Side-chain replacements in a minibinder against a GST N-terminal domain-containing protein

The target is a GST N-terminal domain-containing protein from a Gammaproteobacteria bacterium.

Target sequence: MIGTLFRRSKITSTMTIQATQLSLYYSPYCPYCQRVLNALVEMGLNVDIKAGNASGMTLENTFFNRAAKKALKTGGGRTTVPCLRIERDGKTEWMYESLDIIAFLKQQLKRQ

Starting binder: DKKREILKNKIKWYIKRIIIARKYLYKFIATADDDDDDKEDIRQKISEIKFMEKELISLLKELA

A model of the two together, with the target as the first chain:
Amino acid sequence: MIGTLFRRSKITSTMTIQATQLSLYYSPYCPYCQRVLNALVEMGLNVDIKAGNASGMTLENTFFNRAAKKALKTGGGRTTVPCLRIERDGKTEWMYESLDIIAFLKQQLKRQ
Amino acid sequence: DKKREILKNKIKWYIKRIIIARKYLYKFIATADDDDDDKEDIRQKISEIKFMEKELISLLKELA
């Protein structure tokens, strides 16, 4: 007899997150990073690679910026990209994996 | 004809980006420390460049 009372914990969030709370660590030579960058464009953000900014989101180029790569290791524990740093509720979170990042952005990022 | 021109432009884009990445990698290796983080970063950079080169080869085969 399967007596599993599945307790579904839906993350119900009325919260939207602002782009200024986010930093995307990426490499311009990484196809998984390009998937995230493409998703930002599809969501209507103004992606400016030269300025390192997407409508307030910081874009950290880890291929050409050694300090950005080290920040991934010390903060997130892994040097792989893409990685999204999320500042909310006084906490810093490090989200790896392109599909998780895209899902988070689609679900949580404030649409204009 | 238009598809072929798009393909040629994509090939040029890959070649240019690969050249830039390889030049930087050589400089990065020359200045890298003997620590594990720099070694792993080099490995990751090589892997990314190899992927771009594999994509370029595929595009060249399609053009031919």
């Amino acid at each position: 007899m399967i007596g599993t009372l599945f307790r579904r914990s839906k993350i119900t969030s009325t919260m939207t997150i602002q782009a200024t709370q986010l930093s995307l660590y990426y490499s311009p030579y990484c196809p998984y990073c390009q998937r995230v960058l493409n998703a930002l464009v599809e969501m209507g953000l103004n992606v400016d690679i030269k300025a390192g900014n997407a409508s307030g989101m910081t874009l950290e180029n880890t291929f050409f910026n050694r300090a950005a790569k080290k920040a991934l290791k010390t903060g997130g524990g892994r040097t792989t990209v893409p990685c999204l740093r999320i500042e909310r509720d006084g906490k810093t979170e490090w989200m790896y994996e392109s599909l998780d990042i895209i899902a988070f952005l689609k679900q949580q990022l404030k649409r204009q | 004809d238009k598809k072929r021109e798009i393909l040629k432009n994509k090939i040029k884009w890959y070649i240019k980006r690969i050249i830039i990445a390889r030049k930087y990698l050589y400089k990065f290796i020359a200045t890298a420390d003997d620590d594990d983080d720099d070694k792993e970063d080099i490995r990751q950079k090589i892997s990314e460049i190899k992927f771009m080169e594999k994509e370029l080869i595929s595009l060249l085969k399609e053009l031919a």

All structures and binding effects here come from computer modelling, and none has been measured.

The first design makes the replacement p.Asp38Tyr in the binder's second helix, where the aspartate forms a salt bridge with target Arg66. My guess from the modelling is that p.Asp38Tyr weakens binding. The tyrosine lies against Arg66 and hydrogen bonds to it, but the charge pairing is gone, as is a hydrogen bond from binder Thr31 to that arginine. A neutral ring probably cannot make up the loss. The starting binder remains the parent.

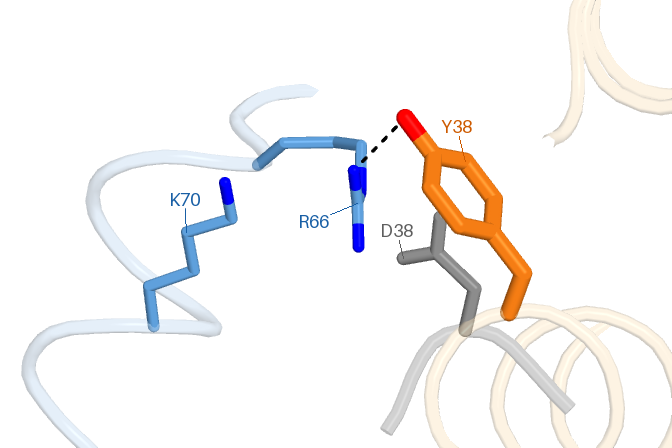
Replacement p.Asp38Tyr beside target Arg66 and Lys70, with the old side chain gray, the new one orange and target residues blue. In every panel, a dashed line is a polar contact in that particular model; the text goes by what most predictions agree on, which may be fewer bonds.

Further along that helix, p.Phe51Tyr adds a hydroxyl to a ring resting on target Pro31. The variant is predicted to bind the target more avidly than the parent. Tyr51 rests on the same proline, a common partner for aromatic rings. No new hydrogen bond appears, so the contacts leave the gain unexplained. This design becomes the parent.

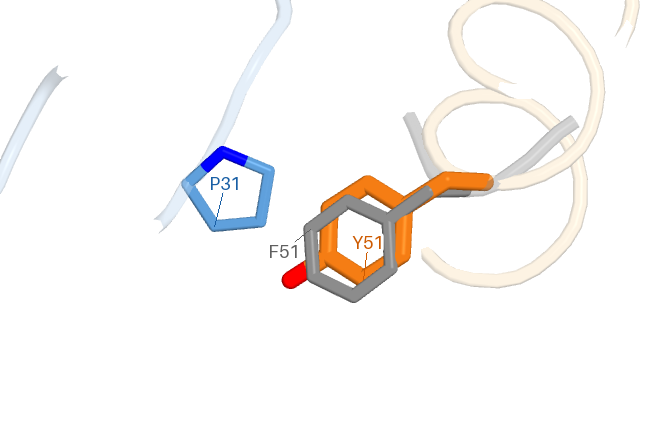
Replacement p.Phe51Tyr with target Pro31.

Next, p.Glu48Gln neutralizes a second-helix glutamate that hydrogen bonds to target Ser27 and leans on target Tyr29. The variant keeps its predicted affinity. Glutamine preserves both contacts, and a backbone hydrogen bond appears between binder Arg17 and Tyr29. Shape and hydrogen bonding seem to matter more here than charge. With no clear gain, the parent keeps Glu48.

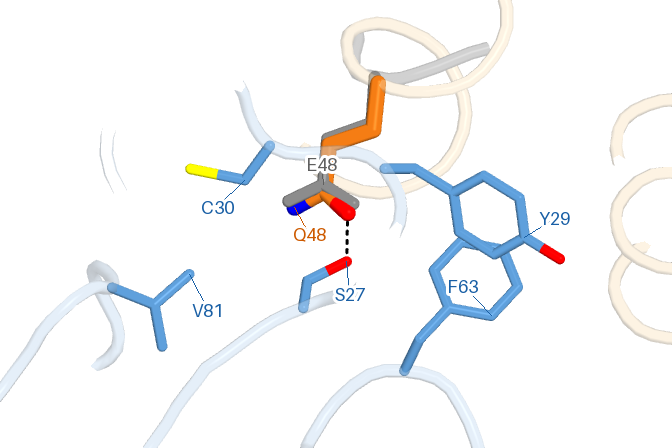
Replacement p.Glu48Gln among target Ser27, Tyr29, Cys30, Phe63 and Val81.

The replacement p.Glu55Gln makes the same swap later in the helix, at a residue with no lasting contact with the target. Here the call is that predicted binding is down. The glutamine makes no lasting contact either, so the interface offers no explanation, though longer-range electrostatics might contribute. Glu55 stays.

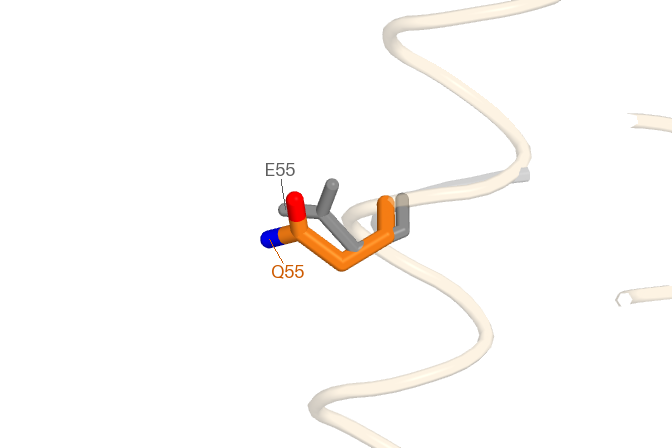
Replacement p.Glu55Gln, with no target residue near enough to draw.

Binder Lys45, also in the second helix, lies against target Phe63 and hydrogen bonds to its backbone. The next design changes it with p.Lys45Gln. I expect this replacement to weaken binding greatly. The model can no longer place the binder with confidence, so there are no new contacts to read. Lysine offers a long greasy stem and a charged tip, and the shorter, neutral glutamine may reproduce neither role. Lys45 is retained.

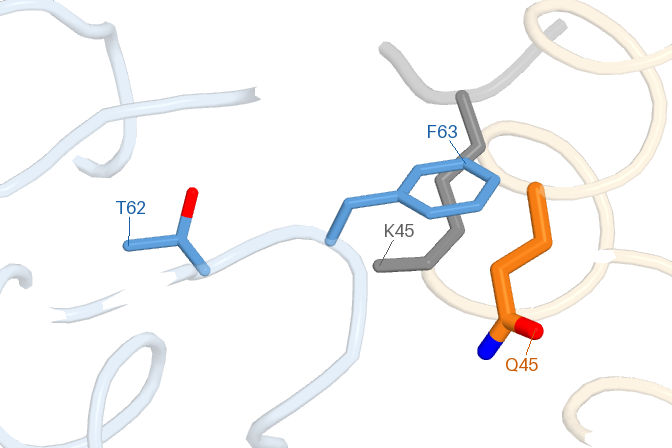
Replacement p.Lys45Gln near target Thr62 and Phe63.

With p.Tyr51Thr, the binder ring on target Pro31 gives way to a small, branched side chain. This variant is expected to bind less avidly than the parent. Threonine still reaches Pro31, but the surrounding contacts shift. Binder Ile20 moves from target Phe64 to Tyr29, while binder Ala21 and Glu48 lose their packing against target Phe63 and Tyr29, respectively. Binder Met52 now meets Pro31, and binder Gln44 bonds to the backbone of target Thr79. The ring's broad face may help seat the whole binder, and Tyr51 stays.

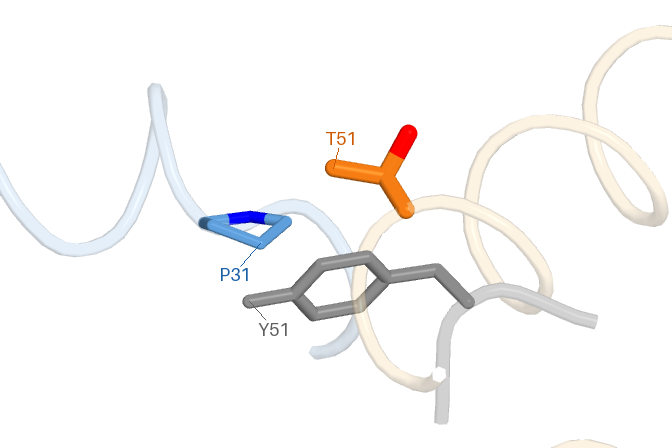
Replacement p.Tyr51Thr with target Pro31.

In the first helix, p.Phe28Tyr alters a residue that lies along target Arg66 and also makes a backbone hydrogen bond with it. The variant loses affinity in the prediction. Tyrosine keeps the side-chain contact but not the hydrogen bond. Perhaps accommodating the hydroxyl nudges the ring or the arginine out of position. The parent keeps Phe28.

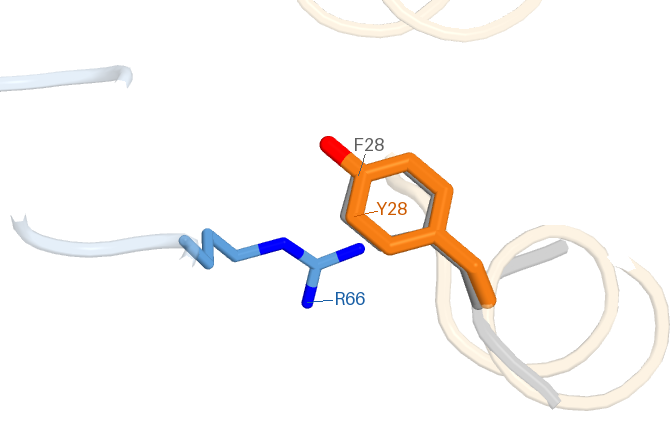
Replacement p.Phe28Tyr with target Arg66.

Back in the second helix, p.Asp41Gln replaces an aspartate that sits against target Lys69. The call for this one is that predicted binding is sharply down. Glutamine still touches Lys69, and binder Arg17 picks up a backbone hydrogen bond with target Tyr29, so the contacts alone do not account for the drop. Charge is a plausible cause, since an acid suits the neighbourhood of target Lys69 and Arg66 even without a salt bridge. Asp41 stays.

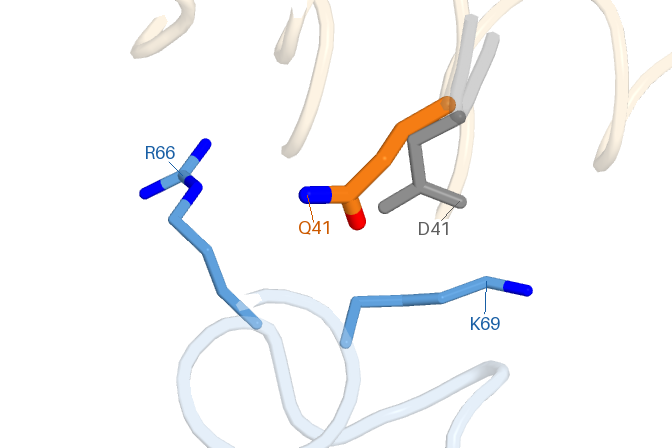
Replacement p.Asp41Gln near target Arg66 and Lys69.

The replacement p.Ile49Ala trims a second-helix residue that only grazes target Phe63 in the parent. My prediction is that it weakens binding a great deal. Alanine has no consistent contact with the target. Binder Arg17 shifts its packing from target Tyr29 to Pro28, while gaining a backbone hydrogen bond with Tyr29, and binder Lys45 gains a bond to the backbone of target Thr62. The isoleucine's bulk may support the binder's surface around Phe63, which would make it more important than its light contact suggests. It is retained.

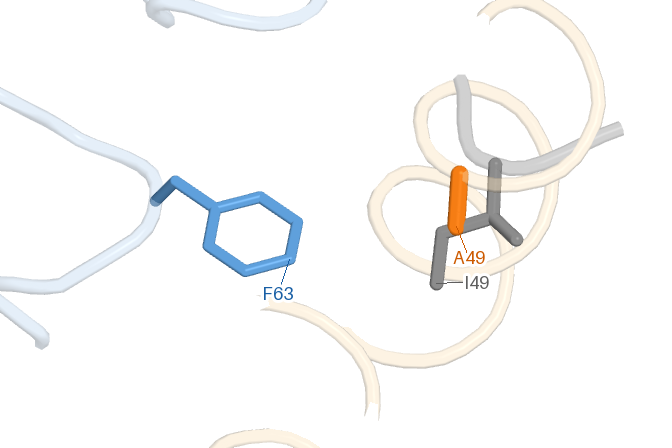
Replacement p.Ile49Ala with target Phe63.

Binder Arg17, in the first helix, hydrogen bonds to the backbone of target Pro28 and lies against target Tyr29. The next design carries p.Arg17Gln, and it is predicted to bind more avidly than the parent. Glutamine gives up the Pro28 bond, but it both touches Tyr29 and hydrogen bonds to it. Binder Trp13 now reaches that tyrosine too. The smaller, neutral side chain may allow a closer fit around the ring. This design, with Gln17 and Tyr51, becomes the parent.

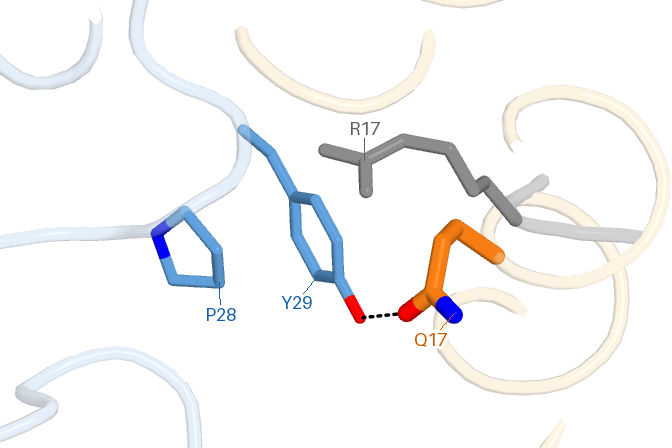
Replacement p.Arg17Gln with target Pro28 and Tyr29.

On this background, p.Tyr51Phe restores the binder's original ring against target Pro31. The variant keeps roughly the same predicted affinity. Phenylalanine covers the proline as tyrosine does, so the earlier advantage of tyrosine does not clearly recur alongside Gln17. Taken with the threonine result, this suggests that the ring matters more than the hydroxyl. The parent keeps Tyr51.

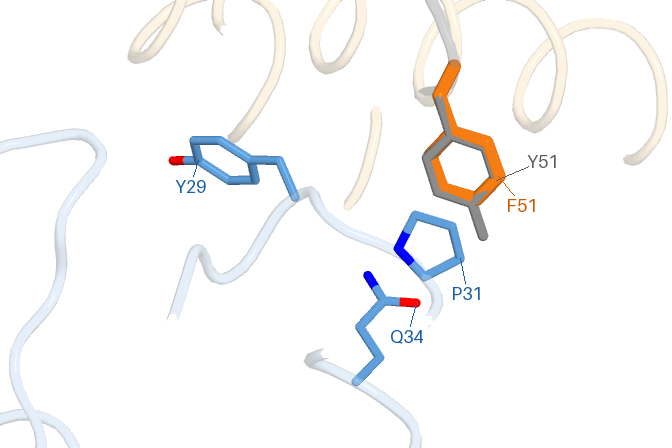
Replacement p.Tyr51Phe near target Tyr29, Pro31 and Gln34.

In the loop between the binder's helices, p.Ala32Met lengthens a residue that just brushes target Arg66. The call here is that predicted binding is flat. Methionine makes the same marginal contact, and its extra length apparently finds no pocket to fill. Ala32 stays.

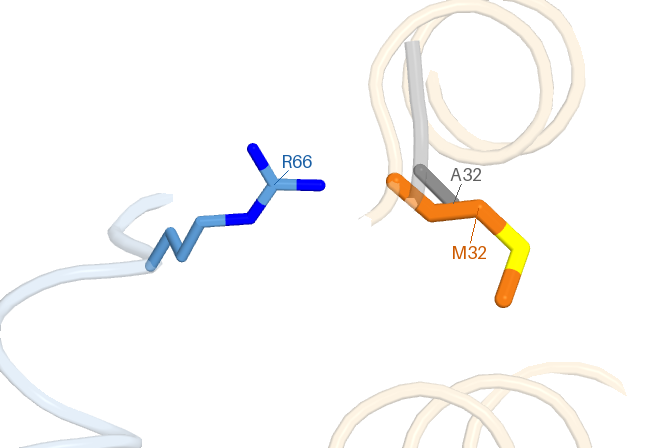
Replacement p.Ala32Met with target Arg66.

The replacement p.Asp41Lys reverses the charge of the binder residue resting against target Lys69. I expect it to weaken binding severely. No reliable bound arrangement emerges for this variant. A lysine here would face a cluster of positive target side chains, making repulsion a likely cause. Together with the glutamine result, this points to a need for negative charge, although both replacements are also longer than aspartate. The parent is unchanged.

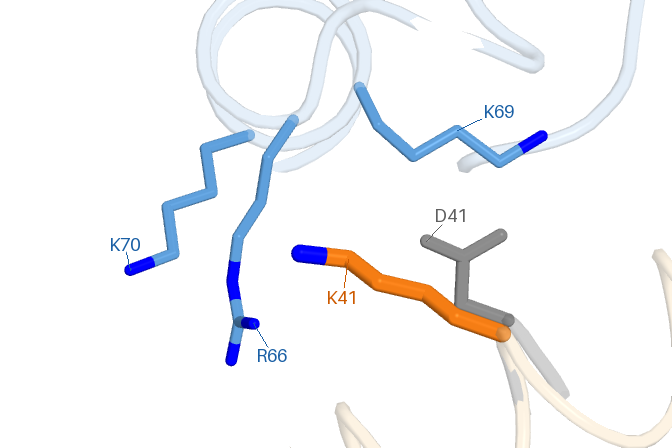
Replacement p.Asp41Lys, laid onto the parent's pose, near target Arg66, Lys69 and Lys70.

With p.Lys45Met, an uncharged chain of similar shape replaces the binder lysine that touches target Phe63 and bonds to its backbone. The variant is predicted to bind less avidly than the parent. Methionine keeps the contact with Phe63 but cannot donate the hydrogen bond. Its modelled loss is milder than glutamine's on an earlier parent, which fits the idea that both the greasy stem and the charged tip contribute. Lys45 stays.

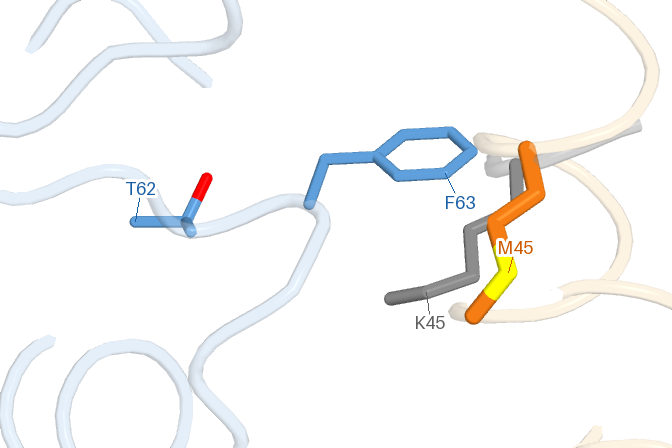
Replacement p.Lys45Met near target Thr62 and Phe63.

Another charge reversal, p.Glu40Lys, changes a second-helix residue in only glancing contact with target Thr79. The variant holds its predicted affinity. Lysine skims Thr79 just as lightly. Unlike its neighbour Asp41, this binder position seems indifferent to charge, probably because it lies at the edge of the interface. Glu40 is kept.

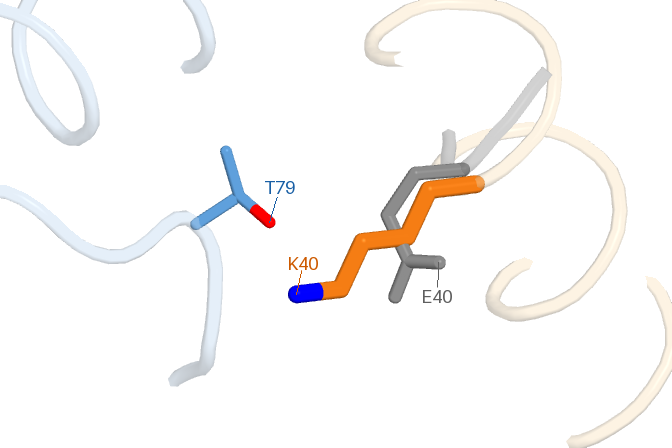
Replacement p.Glu40Lys with target Thr79.

The replacement p.Glu40Leu puts a hydrophobic side chain at that same spot beside target Thr79. The call is again that predicted binding is flat. Leucine also makes only slight contact, and presumably buries too little surface to help. The parent stands.

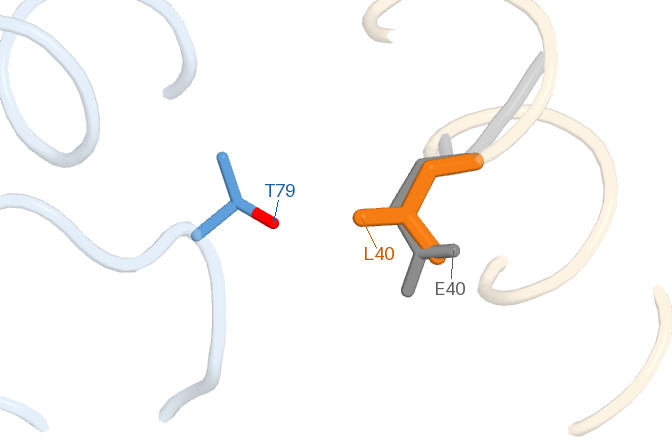
Replacement p.Glu40Leu with target Thr79.

The best design overall carries p.Arg17Gln and p.Phe51Tyr. It is predicted to bind far better than the starting binder, and its interface is modelled with confidence.

Final binder: DKKREILKNKIKWYIKQIIIARKYLYKFIATADDDDDDKEDIRQKISEIKYMEKELISLLKELA

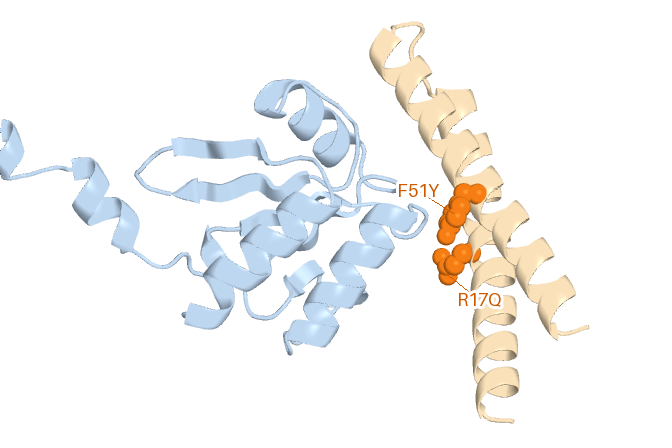
The final complex, with the target pale blue, the binder pale orange and the side chains that differ from the start shown as orange spheres.

The predictions favor a binder that fits closely around the target's aromatic loop residues. Target Tyr29 is met by binder Trp13, Gln17, Ala21, Glu48 and Met52, while target Phe63 and Phe64 are covered between them by binder Ile20, Ala21, Tyr24, Lys45 and Ile49. Within this patch, the models prefer glutamine to arginine at position 17, a bulky hydrophobic side chain at 49, and lysine at 45 to reach the Phe63 backbone. Binder position 48 can be glutamate or glutamine, either of which bonds to target Ser27, and position 51 does best with an aromatic ring over target Pro31.

On the target's positively charged side, the predictions favor aspartate at binder positions 38 and 41 and phenylalanine at 28, although the Asp38 salt bridge is not among the final model's contacts. Binder Asp37 pairs with target Lys73, and binder Gln44 bonds to target Lys69 and Thr79, but neither is tested by replacement. Binder positions 32 and 40 tolerate the changes tried without benefiting. The changes the predictions most strongly disfavor are losing the acid at 41, cutting Ile49 down to alanine and swapping Lys45 for glutamine. They also argue against removing the ring at 51 or neutralizing Glu55, even though that glutamate has no steady partner on the target.